The target is UPF0102 protein P261_01676, from Eubacteriales.

Target sequence: MDRRQLGACYEQAVAIYLSKIGYQILCMNYTCYFGEIDIIAKEGDELVFIEVKYRSSRSYGDPAEAVTKRKQQKIYLCANHYMKAHRLVDIPCRFDVVAVCKEQIRIIRNAFGGL

Starting nanobody, numbered sequentially along the chain: QVQLVESGGGLVQAGDSLRLSCAASGRTFSRYAMAWFRQAPGKEREFVAAINNRGDISYYADSVRGRFTISKDNAKNTVNLRMNSLKSEDTAIYYCAARDASRATDLLAPSGYSYWGQGTQVTVSS

A model of the two together, with the target as the first chain:
């Protein structure tokens, strides 16, 4: 299984898990000029932009710290592109990281701030 | 609500540096994402730079990238714009703007910001 297929498998597994725990999945692999967002969803009233991080082994680092400042900037801009395209104004939003290690999924809510 | 007051504008020569400051008063400055916009005579207000509420992620218009630096000091309730290598095309009124970082918006458009300062004039002579 190549890396693209492996990445798609993990993202699909995360989406299924999030749906089971009450997230409403809105979009997978949203791409725009600025970058891409792995998963866009709602949890309650909040619009949630999600970066999925896979780790082949346990690590000491915070999964949120594994998302570089440059990647965060791209996610911010791409999220604003999505919100503009869907006429989403003045709604609560946040940025989550979902860390996958082996078969364990960990959600880090509000992993980084928005622009 | 928050009130914003810019300072530090003036007349400088091309190649000079200038630092703009935006002082905020009101509730919970640390909740706001901040931006600088500018408006040259006869033109629309255009995006210059933005910084997130935590002060650790910024974004710049292509025309100023590498020359301007935005920074946010939540302890002092200020946002600064350090402008290096100024050019005549940087001549404009510069506006500080704020928005609630937890709300969806178009961060590159003036309509995405709820609070504005009065502006400070920057004039770059050649």
């Amino acid at each position: 299984m190549d890396r693209r297929q492996l990445g798609a498998c993990y993202e699909q597994a995360v989406a299924i898990y999030l749906s089971k725990i009450g997230y409403q999945i809105l979009c997978m692999n949203y791409t725009c000029y600025f970058g891409e967002i792995d998963i866009i969803a709602k949890e309650g009233d909040e619009l949630v932009f999600i970066e999925v991080k896979y780790r082949s082994s346990r690590s000491y680092g915070d999964p949120a710290e594994a998302v570089t400042k440059r990647k965060q900037q791209k996610i911010y801009l791409c999220a604003n592109h999505y919100m503009k395209a869907h006429r989403l104004v003045d709604i609560p939003c946040r940025f989550d990281v979902v860390a996958v290690c082996k078969e364990q999924i960990r959600i880090i809510r509000n992993a980084f701030g928005g622009l | 609500q928050v009130q914003l007051v810019e300072s530090g504008g003036g007349l400088v020569q091309a190649g000079d540096s200038l630092r703009l400051s935006c002082a905020a008063s009101g509730r919970t400055f640390s909740r706001y994402a901040m931006a600088w916009f500018r408006q040259a005579p006869g033109k629309e207000r255009e995006f210059v730079a933005a910084i997130n509420n935590r002060g650790d992620i910024s974004y710049y218009a292509d025309s100023v990238r590498g020359r301007f630096t935005i920074s946010k000091d939540n302890a002092k309730n200020t946002v600064n714009l350090r402008m290096n290598s100024l050019k005549s095309e940087d001549t404009a009124i510069y506006y500080c703007a704020a928005r609630d970082a937890s709300r969806a918006t178009d961060l590159l458009a003036p309509s995405g910001y709820s609070y504005w300062g009065q502006g400070t004039q920057v004039t770059v002579s050649s």

All structures and binding outcomes here are computed predictions, not measurements.

## Candidate 1: R103P

Provided R103P is present in CDR3, the binder's hold on the target is predicted to loosen. Proline removes a positive charge and restricts the backbone, but neither this candidate nor its parent, the starting nanobody, docks reliably, so contacts cannot explain the loss.

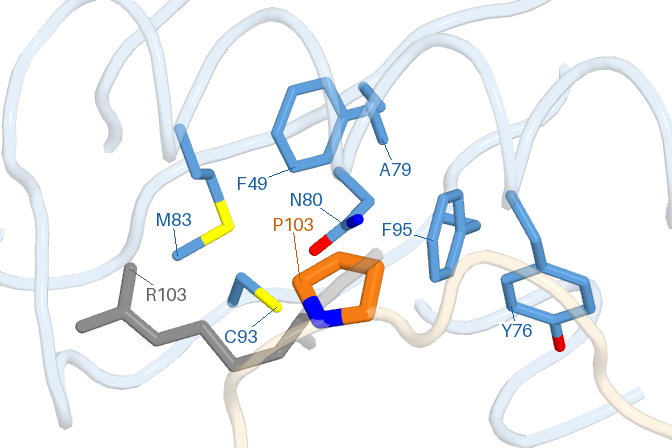
R103P near target Phe49, Tyr76 and Met83, with the parent laid onto the new pose (old side chain gray, new orange, target residues blue). Dashes in these pictures mark polar contacts in a single prediction; some don't hold up in repeat predictions, and the text doesn't count them.

## Candidate 2: N53R

With the parent as the baseline, N53R lowers predicted affinity. A small CDR2 amide becomes a long, positively charged side chain, and the binder's placement remains uncertain.

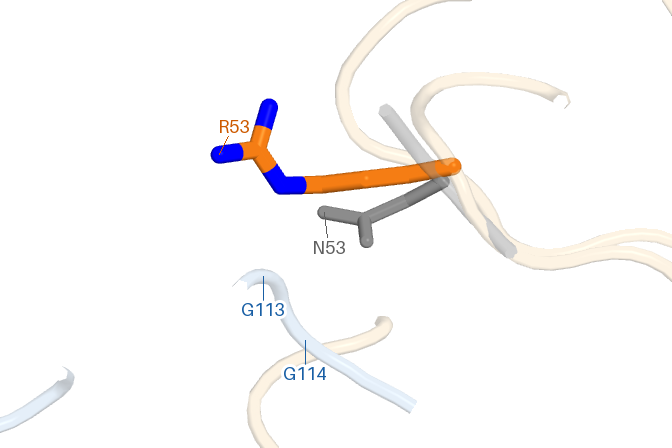
N53R beside target Gly113 and Gly114.

## Candidate 3: N52M and L107T

If you make N52M in CDR2 and L107T in CDR3, predicted binding goes down. One site turns hydrophobic and the other smaller and more polar, with no dependable structure to tell their effects apart.

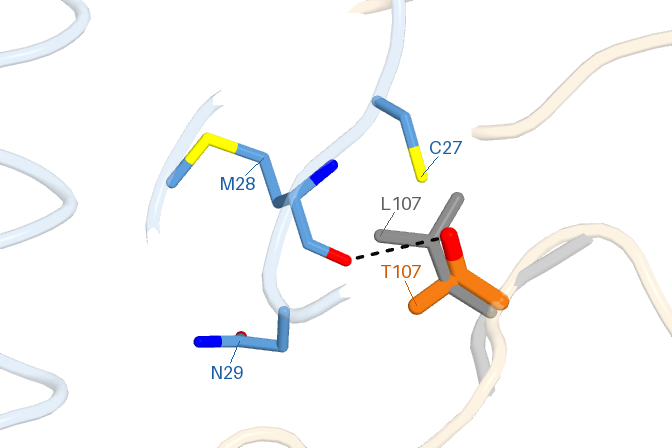
L107T near target Cys27, Met28 and Asn29, with the parent laid onto the new pose.

## Candidate 4: A50F

With A50F present, the modelled hold loosens. A ring replacing a methyl group might crowd the base of CDR2, though the complex is too uncertain to confirm this.

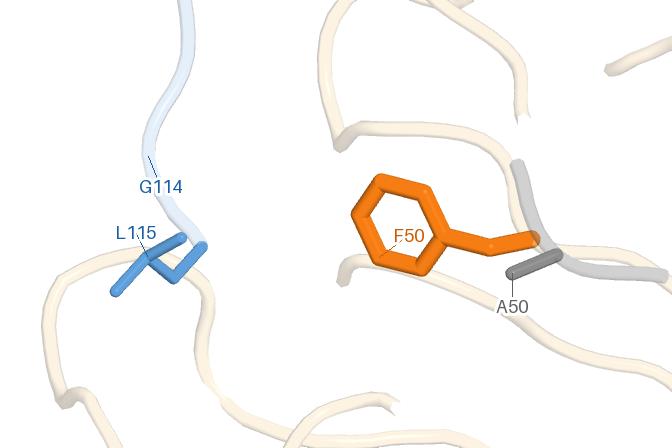
A50F with target Gly114 and Leu115.

## Candidate 5: S102P

Relative to the parent, S102P lowers computed affinity. This CDR3 position loses both its hydroxyl and its backbone hydrogen-bond donor, but no target partner can be reliably assigned to either.

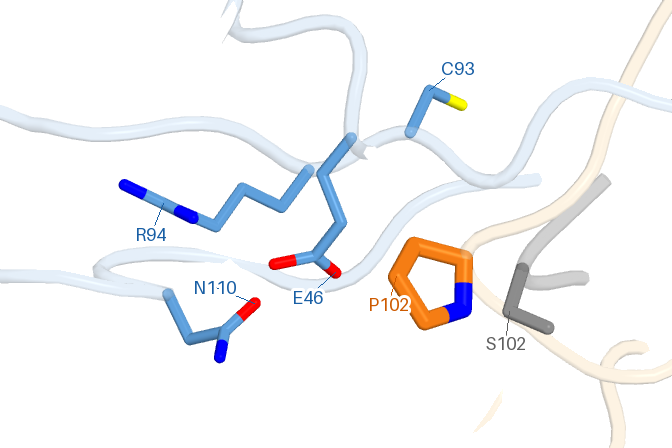
S102P near target Cys93, Arg94 and Asn110.

## Candidate 6: R54W and R103N

If you make R54W and R103N, expected binding drops. CDR2 and CDR3 each give up a positive charge, for an indole and a short amide respectively, and no convincing binding mode emerges.

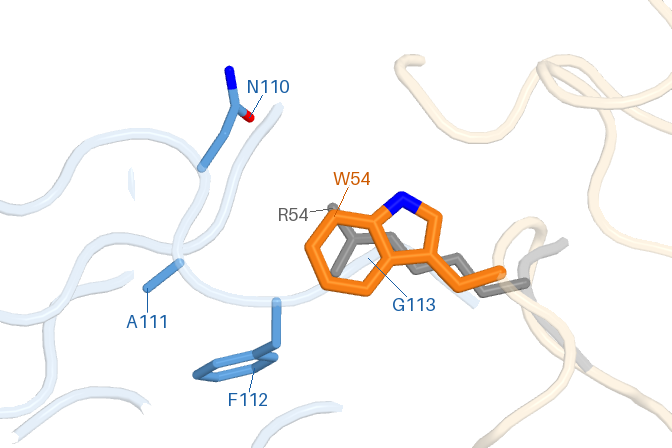
R54W alongside target Asn110 through Gly113.

## Candidate 7: A33Y and A104Y

Provided A33Y and A104Y are present, the predicted hold weakens. Bulky phenol rings replace methyl groups in CDR1 and CDR3, again without trustworthy contacts to interpret. The starting nanobody remains the parent.

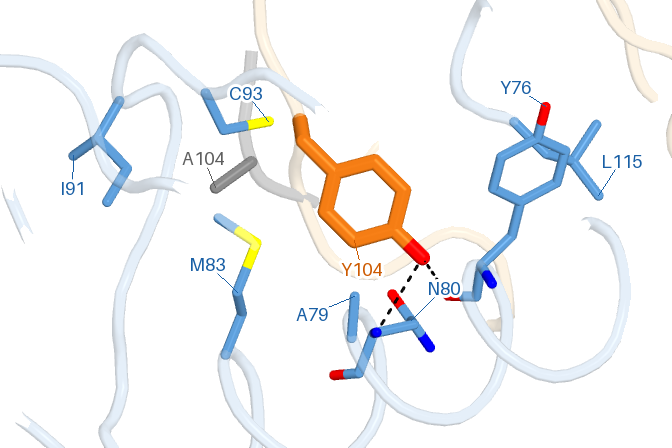
A104Y among target Tyr76, Met83 and Cys93.

## Candidate 8: N53D and A104L

Against the parent, N53D with A104L raises predicted affinity, and both substitutions carry forward. The binder now takes a well-defined position. In CDR3, Leu104 nestles against target Phe49, Tyr76, Ala79, Met83 and Cys93, a largely hydrophobic patch between helix and strands, and forms a backbone hydrogen bond with target Ile91. In CDR2, Asp53 only grazes target Gly113 and Gly114.

Leucine suits such a patch chemically, but the substitutions arrive together, so neither can take the credit alone.

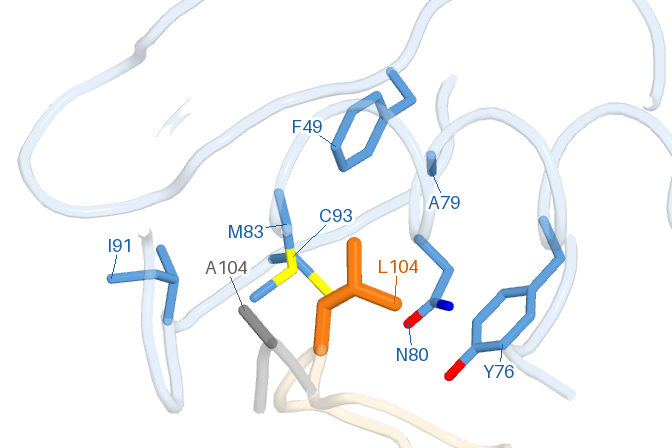
A104L among target Phe49, Tyr76, Ala79, Met83 and Cys93.

## Candidate 9: L104P

If you make L104P in the new parent, predicted binding falls sharply. The defined pose disappears, and with it leucine's hydrophobic contacts. Proline lacks an amide hydrogen and constrains the loop, so it plausibly disrupts the backbone pairing with target Ile91.

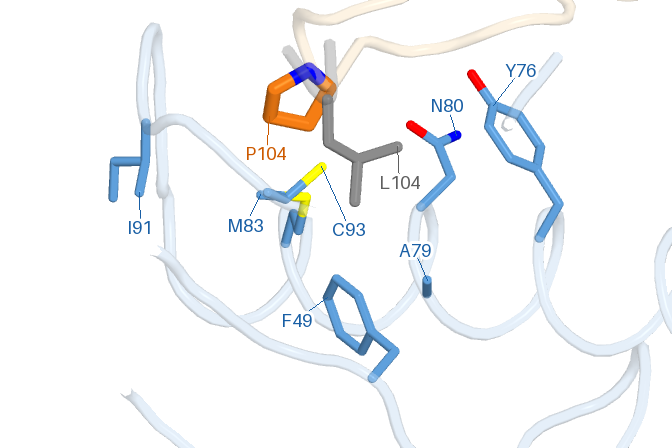
L104P with target Phe49, Met83, Ile91 and Cys93.

## Candidate 10: D106L

With D106L present, the hold is expected to loosen greatly. The parent's Asp106, in CDR3, forms a salt bridge with Lys84 on the target helix. Leucine cannot pair with that charge, and the binder no longer docks reliably, suggesting that the bridge helps anchor the loop.

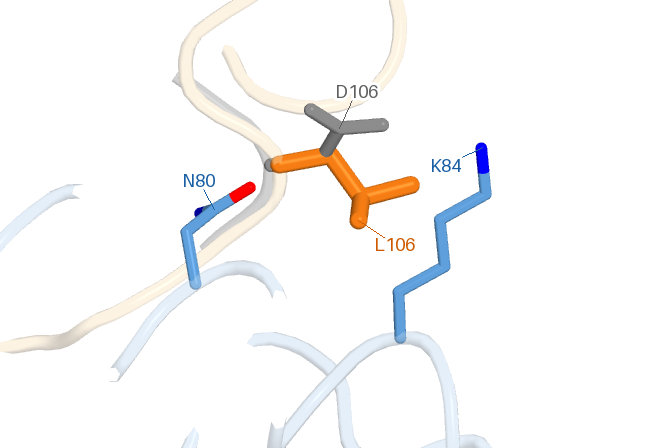
D106L beside target Asn80 and Lys84.

## Candidate 11: A33S and L104Y

Compared with the parent, A33S plus L104Y lowers modelled affinity. In CDR1, Ala33 only brushes target Leu115, whereas Ser33 hydrogen-bonds to the backbone of target Gly114. Binder Tyr104 keeps the pairing with target Ile91 and adds bonds to the backbones of Tyr76, Asn80 and Asp90, but loses leucine's contact with Phe49.

Elsewhere, binder Arg99 and Leu107 let go of target Tyr76, and binder Ile57 shifts from target Leu115 to Tyr76. The larger ring may displace its neighbours, although its effect is not isolated. New hydrogen bonds alone do not guarantee a gain.

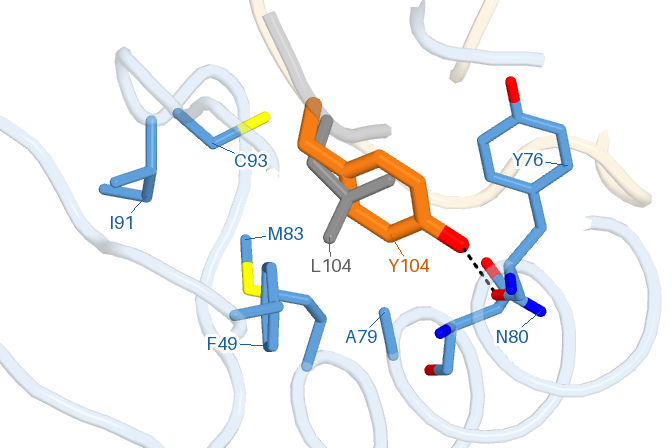
L104Y among target Phe49, Tyr76, Asn80 and Ile91.

## Candidate 12: I57F

If you make I57F, predicted binding goes up greatly, and this candidate becomes the parent. Ile57, in CDR2, rests against target Lys69, Gln72, Gln73 and Leu115. Phenylalanine keeps these contacts and also reaches Tyr76, so its broad ring probably fills the space between the target's helix and tail more completely.

Binder Ala33 and Ala50 now settle against target Leu115, and binder Asn52 replaces Arg99 as the hydrogen-bond partner of target Tyr76. These gains apparently outweigh the lost packing of binder Asp56 against target Lys69 and the lost bond from binder Ser58 to target Gln73.

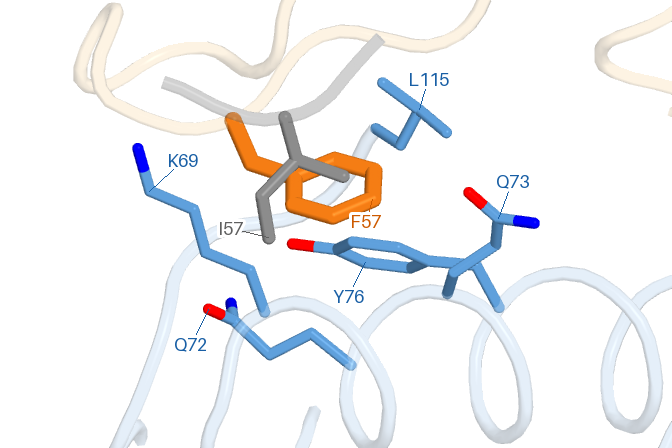
I57F with target Lys69, Gln72, Gln73, Tyr76 and Leu115.

## Candidate 13: S30D and L107F

Provided S30D and L107F are present, the predicted hold tightens, and both pass into the parent. CDR1 position 30 has no lasting target contact before or after. In CDR3, Phe107 retains leucine's packing against target Asn80 and Leu115 and adds Tyr76, while its backbone gives up a hydrogen bond to Asn80. Aromatic packing is a likely contributor, but an indirect effect of the new negative charge cannot be excluded.

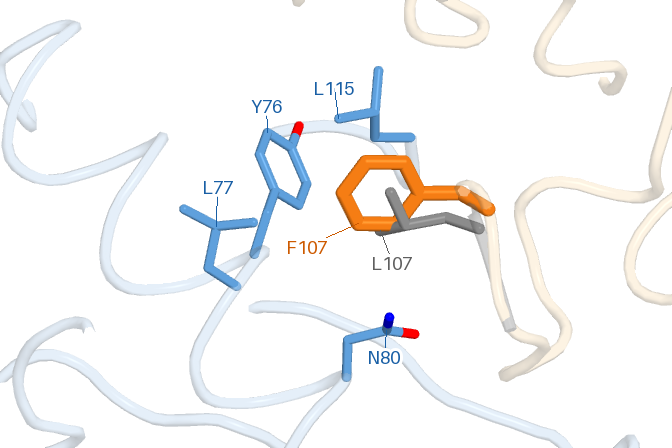
L107F near target Tyr76, Asn80 and Leu115.

## Candidate 14: D53L and S102Y

With the parent as the baseline, D53L plus S102Y lowers computed affinity steeply. Binder Asp53 lies against target Gly113 and pairs backbone to backbone with Gly114, whereas Leu53 merely skims Gly114. In CDR3, Tyr102 preserves serine's backbone bond to target Cys93.

CDR2 residues Ala50, Asn52 and Arg54 also lose their links to target Leu115, Tyr76 and Asn110 respectively, while binder Arg99 and Phe107 gain some packing. This suggests that CDR2 is unsettled, though either substitution could be responsible.

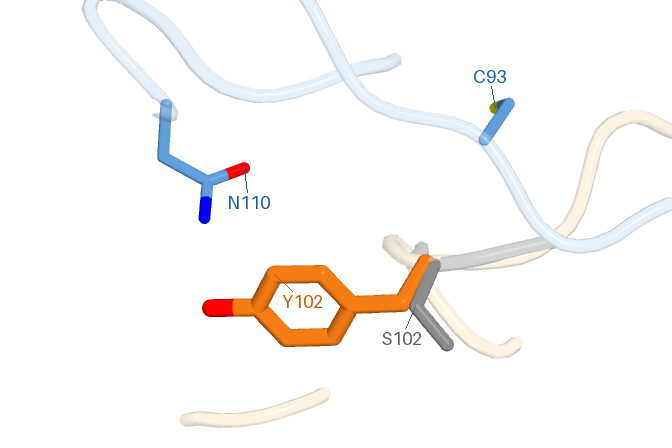
S102Y with target Cys93 and Asn110.

## Candidate 15: L104A

If you make L104A, predicted binding stays about level, and the parent keeps Leu104. Alanine loses packing against target Phe49, Ile91 and Cys93 but meets Met83, Leu88 and Val89, and the backbone bonds to Asp90 and Ile91 survive. Binder Phe107 adds contact with target Leu77 and a backbone bond to Asn80, while binder Thr105 leaves target Asp90.

In this parent, backbone pairing at position 104 seems to matter more than leucine's bulk. That fits the earlier losses if proline breaks the pairing and tyrosine is too large.

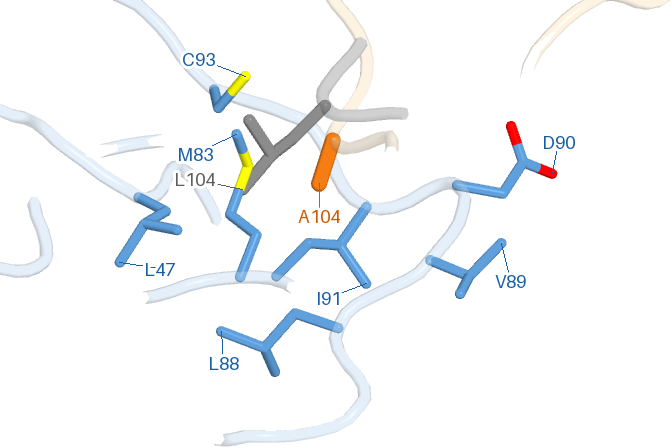
L104A among target Met83, Leu88, Val89, Asp90 and Ile91.

## The resulting design

Candidate 13 is the best overall, with far stronger predicted binding than the start and a confidently modelled interface. It carries S30D, N53D, I57F, A104L and L107F.

Final sequence: QVQLVESGGGLVQAGDSLRLSCAASGRTFDRYAMAWFRQAPGKEREFVAAINDRGDFSYYADSVRGRFTISKDNAKNTVNLRMNSLKSEDTAIYYCAARDASRLTDFLAPSGYSYWGQGTQVTVSS

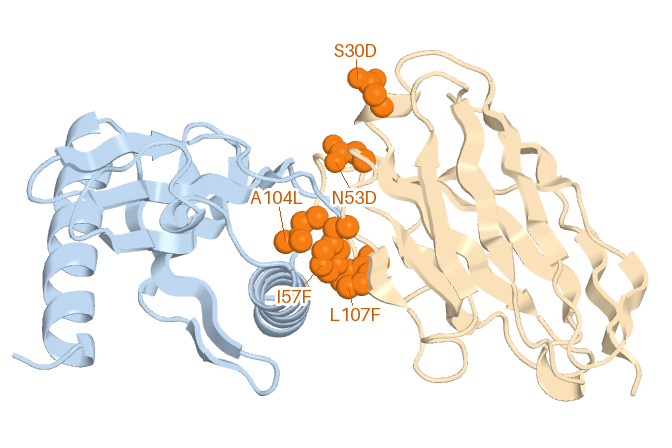
The whole final complex, target pale blue and binder pale orange, with side chains that differ from the start as orange spheres.

## What the target wants

The predictions favor aromatic packing around target Tyr76 and Leu115, most clearly from binder Phe57 and probably from Phe107. They also favor an acidic residue at binder position 106, facing target Lys84, and a modest aliphatic residue at 104, where leucine or alanine serves in the final setting.

In the modelled complex, the backbones of binder Ser102 and Leu104 pair with target Cys93, Asp90 and Ile91, and binder Arg103 forms a salt bridge with target Asp90. Polar CDR2 residues Asn52, Asp53 and Arg54 hold the target's tail, although their individual contributions remain uncertain.

The predictions disfavor proline at binder positions 102 to 104, leucine at 106, arginine at 53 and phenylalanine at 50. Tyrosine at 102 or 104 and leucine at 53 also look best avoided, though that evidence comes only from paired substitutions.